Client: The target is a bacterial inner membrane protein, or possibly one domain of it: MQKSIFEAIQTINRNLVCMLELQINAHWATRASHFVMLNAHTLRETQQMTQQTLLTIAHALFEGNPQPVLANTGKLNDIAAELRQLMNEQQGDAVAETPIHGYVWLSMETARQLELLSHLICRALRK

The starting minibinder is: SIVEEFKKYKSVEEAQEFAQKLSIDEIKEAVDELREELDNGEGNKFEHQMLKNILQEKEVEKLQ

This is the structural model for those sequences.
């Protein structure tokens, strides 16, 4: 694996940890909000896909096989698009004081960073 | 300043579009400036994380 690709993977991993910490804090602040309760299925599905993606990456690294990671990338893009739509629907006159936009944004960006990580892992395993 | 211009945008999409046009060196400067703002209790953690994500995307693009 090329040294620069390995370093990029490590940086994305650190960013994901930071984002998860921010996401936990935002979730705590928004857990009773009307938006979270209305969209609980989509947000839970996003968390499940995040977990599934991390497990898929771990298996690919252990087995040296990128194919399960490649098969998963389409789902990440679909979830990111859905979260972006939810975020756009919430940008009316609503007060931006709540951390709800931060929570949705973090969820969307987590999916995007997992997609980036997935592509780097695939490149690393093919070389 | 790059950070002052970045903060003028009211939507996440517009702010990301502005930042994606910056060079890697410009983004690094902006990230450092936002970090200083956070250290002084004035910054926004989400803005800082957004710029760090864009920096990472640009650095990955250079690997191609």
């Amino acid at each position: 694996m090329q040294k620069s690709i390995f370093e990029a993977i490590q940086t994305i991993n650190r960013n994901l940890v930071c984002m998860l910490e921010l996401q936990i804090n935002a979730h705590w602040a928004t857990r009773a909000s009307h938006f979270v309760m209305l969209n609980a299925h989509t947000l839970r599905e996003t968390q499940q896909m995040t977990q599934q993606t991390l497990l898929t990456i771990a298996h690919a690294l252990f087995e040296g096989n990128p194919q399960p990671v490649l098969a998963n990338t389409g789902k990440l893009n679909d979830i990111a698009a859905e979260l972006r739509q939810l975020m756009n629907e919430q940008q009316g006159d609503a007060v931006a004081e709540t951390p709800i936009h931060g929570y949705v944004w973090l969820s969307m960006e987590t999916a995007r960073q997992l997609e980036l990580l997935s592509h780097l892992i695939c490149r690393a395993l093919r070389k | 300043s790059i950070v002052e211009e970045f903060k003028k945008y009211k939507s996440v999409e517009e702010a990301q579009e502005f930042a994606q046009k910056l060079s890697i060196d410009e983004i690094k400067e902006a990230v450092d400036e936002l970090r200083e703002e956070l250290d002084n209790g004035e910054g926004n953690k989400f803005e800082h994380q957004m710029l760090k994500n864009i920096l990472q995307e640009k650095e990955v693009e250079k690997l191609q």

Consultant: Every structure and binding verdict here comes from computation, not measurement.

Client: Should I expect V60K, in the binder's fourth helix, to boost binding?

Consultant: The start has no reliable docked position, so V60's partners are unknown. Expect a decline, though there are no contacts to explain it.

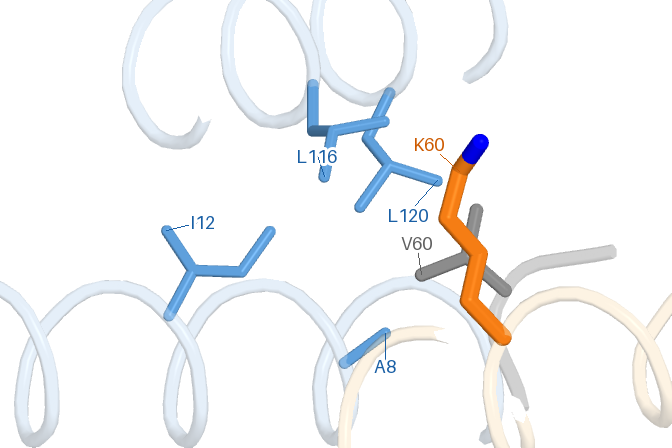
V60K with target A8, I12, L116 and L120; the old side chain is gray, the new one orange and target residues blue. Throughout, dashed lines are the polar contacts of just the one model drawn; the discussion ignores those that don't recur across predictions.

Client: Does K52Q, in the same helix and also without known partners, compromise binding?

Consultant: No, it is predicted to match the start. Removing this charge leaves the docking unresolved.

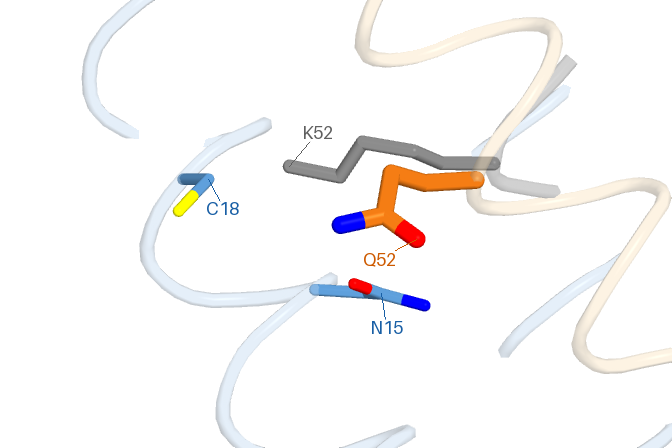
K52Q with target N15 and C18.

Client: After Q64A, at the binder's tail end, does it bind more or less avidly?

Consultant: Apparently neither; predicted binding is unchanged. Neither residue can be placed against the target with confidence.

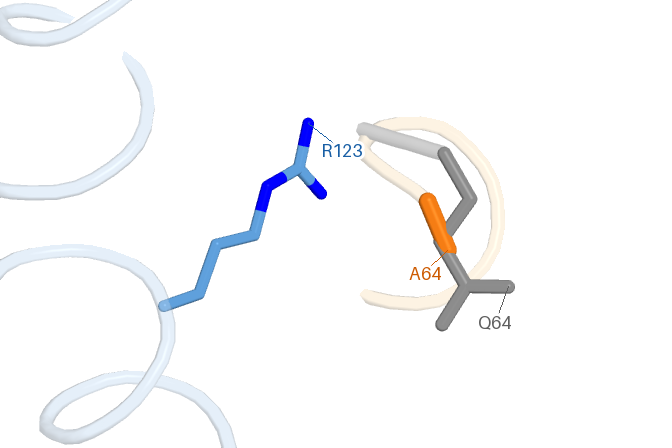
Q64A with target R123.

Client: How would you characterise L63D, at the end of helix 4?

Consultant: Unfavourable: modelled binding suffers. With no trustworthy contacts before or after, the cause is unclear. The start remains the working design.

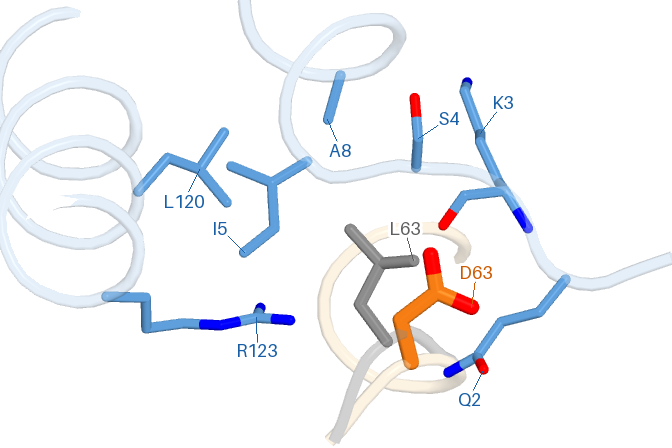
L63D with target S4, I5, L120 and R123.

Client: V12, in the binder's second helix, has no known partners either. Should V12F be avoided?

Consultant: No, it boosts predicted binding greatly. The binder now docks in a defined way, with F12 against target H101, G102 and W105. Glycine has no side chain, so G102 probably leaves a hollow that the phenyl ring fills between two aromatic neighbours. This variant becomes the working design.

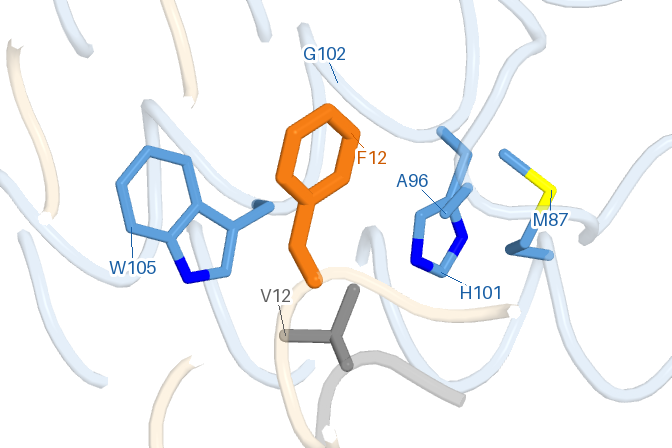
V12F with target H101, G102 and W105.

Client: Next door, binder E13 grazes target R84, W105 and M108. Is E13V beneficial, detrimental or neutral?

Consultant: Neutral, by prediction. Valine brushes the same residues plus target M87, probably too lightly for its chemistry to matter.

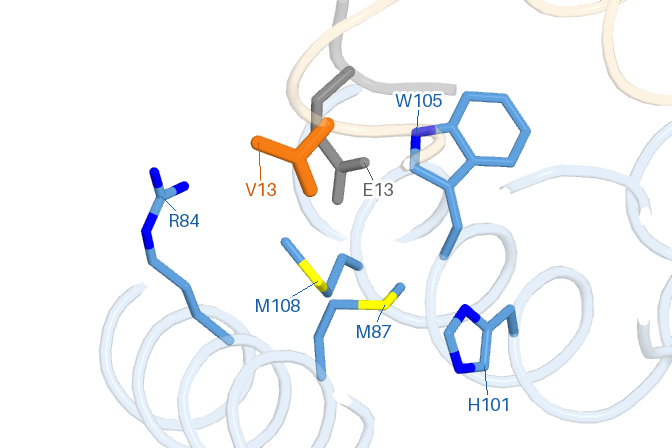
E13V with target R84, M87, W105 and M108.

Client: Binder F46, in helix 4, rests on target L22 and G102. Should I expect a boost from F46Y?

Consultant: No, expect no change. Tyrosine keeps G102 and trades L22 for target L106, so either ring seems to find comparable packing.

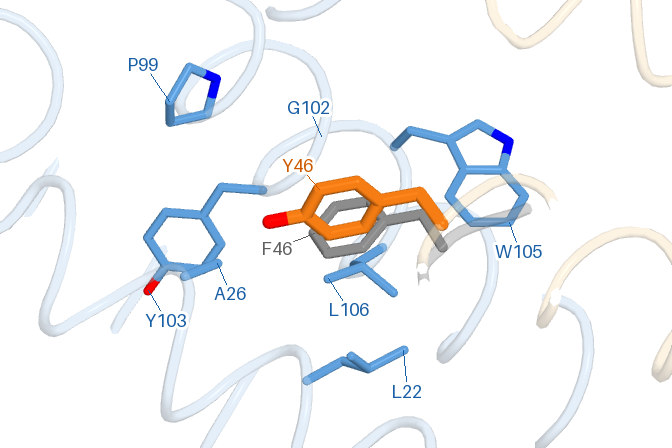
F46Y with target L22, G102 and L106.

Client: Does F12R, replacing the ring that sits on target H101, G102 and W105, compromise the working design?

Consultant: Yes, predicted binding weakens. Arginine keeps W105 and hydrogen-bonds to the backbone of target A96, while binder F46 and V60 gain packing on target W105 and L116, respectively. Those gains apparently cannot replace the ring's fit against H101 and G102.

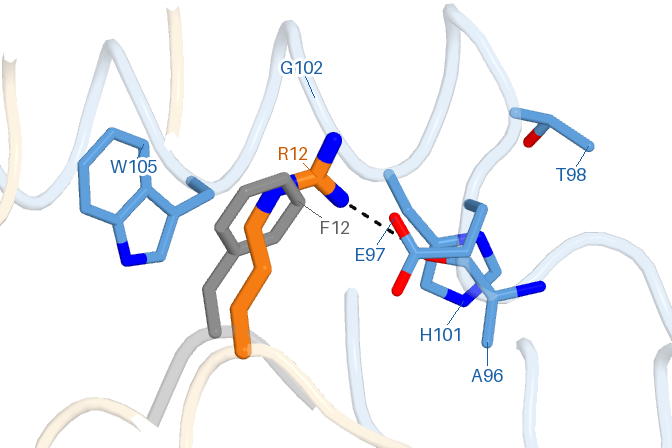
F12R with target A96, H101, G102 and W105.

Client: Binder Q16, in helix 2, hydrogen-bonds to target W105 and E109. Is binding more or less avid after Q16I?

Consultant: Far less avid, the prediction suggests, and the binder no longer docks convincingly. Isoleucine's side chain cannot form those bonds, and its branched shape may fit poorly here.

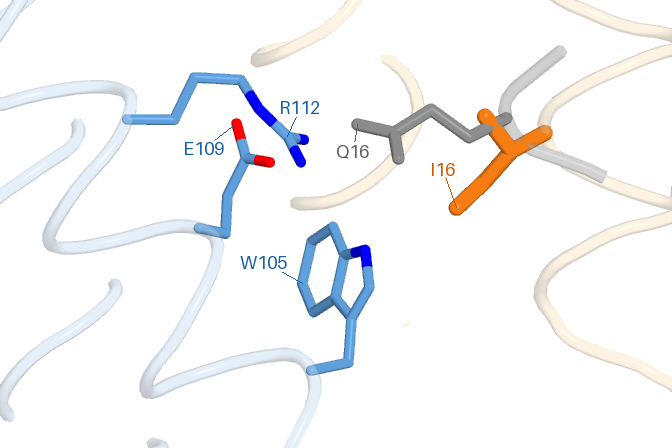
Q16I with target W105, E109 and R112.

Client: Binder E57, in helix 4, forms a salt bridge with target R112 and a hydrogen bond to Q113, close to the like-charged E109. Characterise the effect of E57K.

Consultant: Unfavourable: computed binding suffers. Lysine finds no lasting partner. Binder N53 shifts from target Q113 to N15 and E109, and binder F46 picks up target A26. The likely cost is turning an attraction to R112 into a repulsion.

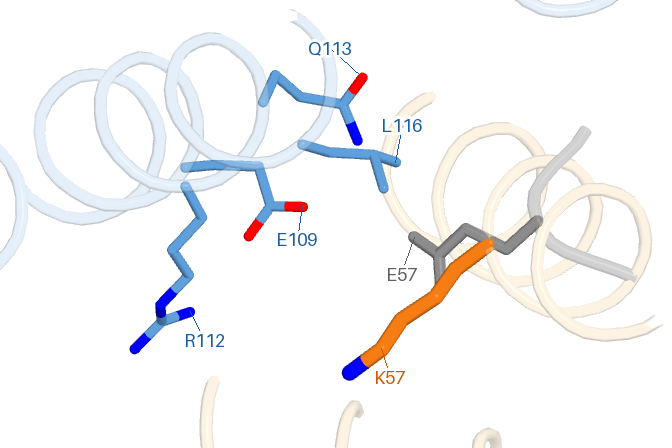
E57K with target E109, R112 and Q113.

Client: K10, in a binder loop, only skims target V95. Should K10I be avoided?

Consultant: Yes, binding is expected to drop. Isoleucine makes no consistent contact, but losing so faint a touch hardly explains the decline.

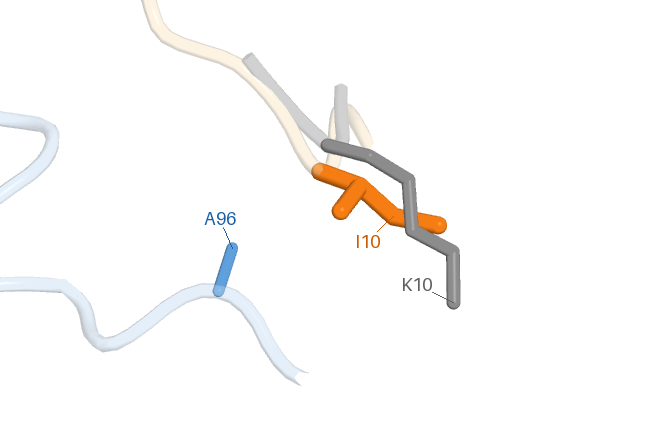
K10I with target A96.

Client: Back to binder E57, which pairs with target R112 and Q113. Which label suits E57D: beneficial, detrimental or neutral?

Consultant: Neutral, in the model. The shorter aspartate, still near target E109, loses Q113 but keeps the salt bridge, suggesting that the charge matters most. Elsewhere, binder Q16 loses both hydrogen bonds and N53 leaves Q113. Perhaps in compensation, binder Q49 and N53 bond to target N15, and binder F46 reaches target A26.

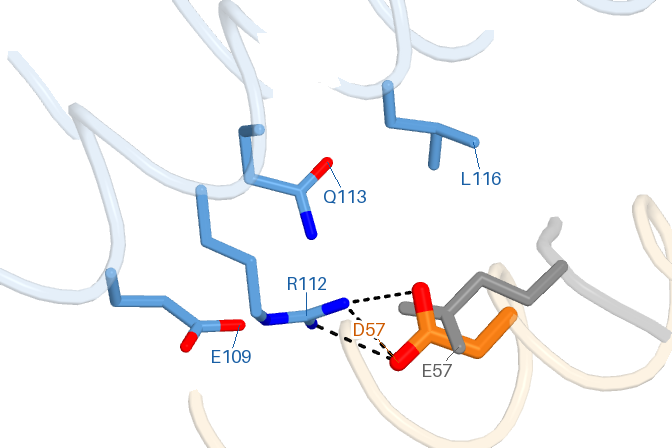
E57D with target E109, R112 and Q113.

Client: Binder Q56, in helix 4, lies against target T11 and I12. Should I expect Q56H to boost binding?

Consultant: No, expect no change. Histidine keeps both contacts, adds packing on target A8 and hydrogen-bonds to its backbone. The cost of burying a polar ring may cancel the gain.

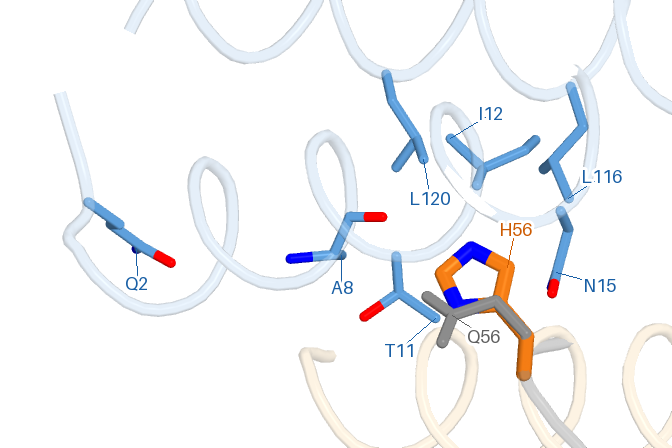
Q56H with target A8, T11 and I12.

Client: Does F12G compromise binding, compared with phenylalanine on target H101, G102 and W105?

Consultant: Yes, severely, according to the prediction. No dependable docking remains. Glycine offers nothing to fill that site and may also loosen the binder's helix.

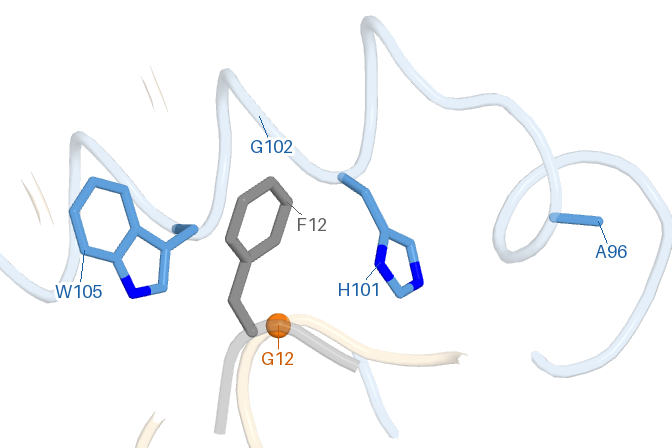
F12G with target H101, G102 and W105.

Client: With F12H at that same three-residue patch, does the binder hold on more or less avidly?

Consultant: Less avidly, it seems from the model. Histidine retains only target W105. Being aromatic is apparently not enough when the ring is smaller and more polar.

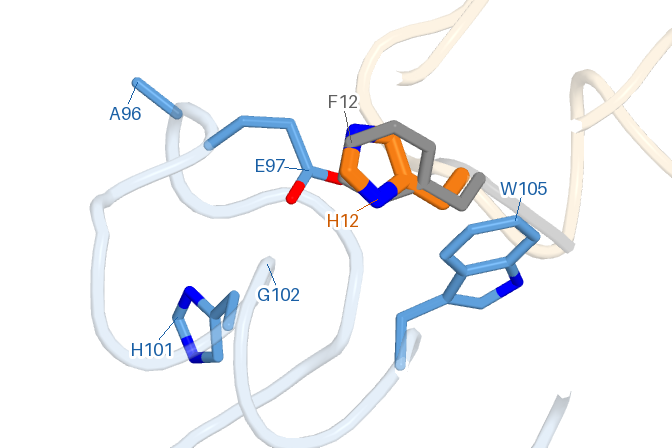
F12H with target H101, G102 and W105.

Client: How would you characterise F12P, another swap of the ring on that patch?

Consultant: Strongly unfavourable: predicted binding falls a long way. Proline touches target H101 and W105 but misses G102, while binder F46 gains target W105 and binder Q49 bonds to target N15. Proline probably fills the hollow poorly, and its rigid backbone may disturb helix 2.

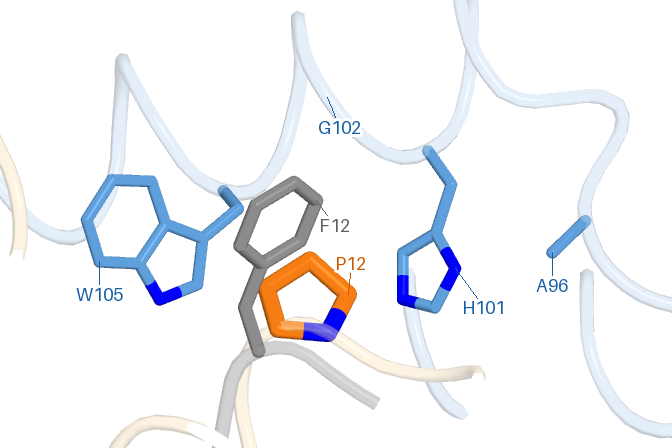
F12P with target H101, G102 and W105.

Client: The working design still has Q56 against target T11 and I12. Should Q56V be avoided?

Consultant: No, it boosts predicted binding, and the swap is kept. Valine nestles against target A8, T11 and I12. Histidine reaches those too without benefit, so the gain probably comes from matching a compact, nonpolar side chain to a largely nonpolar surface.

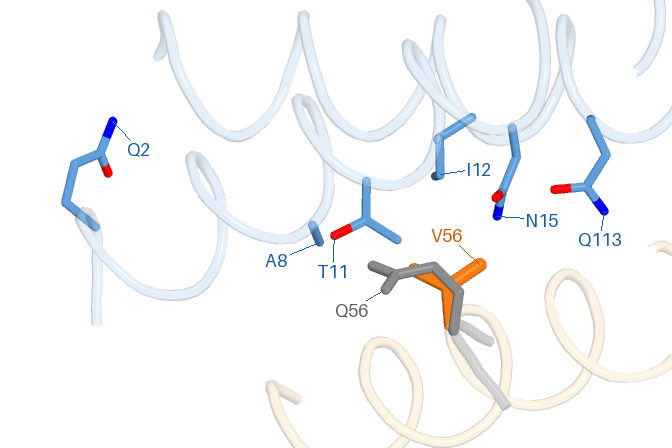
Q56V with target A8, T11 and I12.

Client: Which design comes out best overall?

Consultant: The one carrying V12F and Q56V, which has a confidently modelled interface and is predicted to bind far better than the start: SIVEEFKKYKSFEEAQEFAQKLSIDEIKEAVDELREELDNGEGNKFEHQMLKNILVEKEVEKLQ

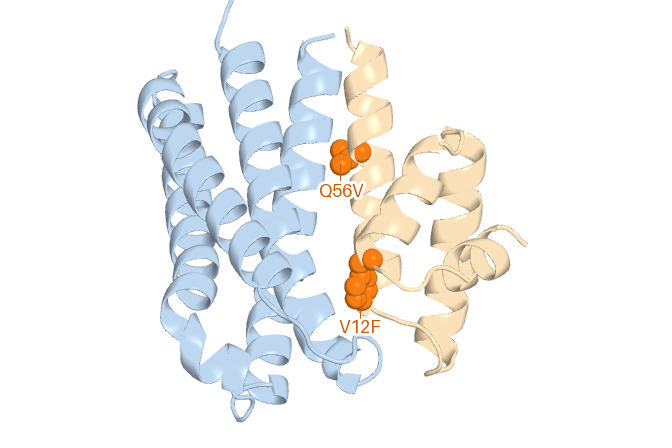
The whole final complex, with the target pale blue, the binder pale orange and the V12F and Q56V side chains as orange spheres.

Client: What does this target want from a binder?

Consultant: On binder helix 2, the predictions favour phenylalanine at 12, covering target H101, G102 and W105, and glutamine at 16, bonding to target W105 and E109. The E57D variant loses those bonds at no net cost, so glutamine's shape or polarity may also count.

On helix 4, they favour valine at 56 against target A8, T11 and I12, and either acidic residue at 57 for target R112. Phenylalanine and tyrosine serve equally at 46. In the final model, binder Q49 and N53 hydrogen-bond to target N15 and E109, while binder K45, M50, V60 and L63 add packing, though the variants don't establish what is best at those positions.

The predictions argue against valine, arginine, histidine, glycine or proline at binder position 12, isoleucine at 10 or 16, and lysine at 57. Lysine at 60 and aspartate at 63 also fare poorly in the starting design, plausibly because those positions face nonpolar target residues in the final model: L116 and L120 for 60, and I5 for 63.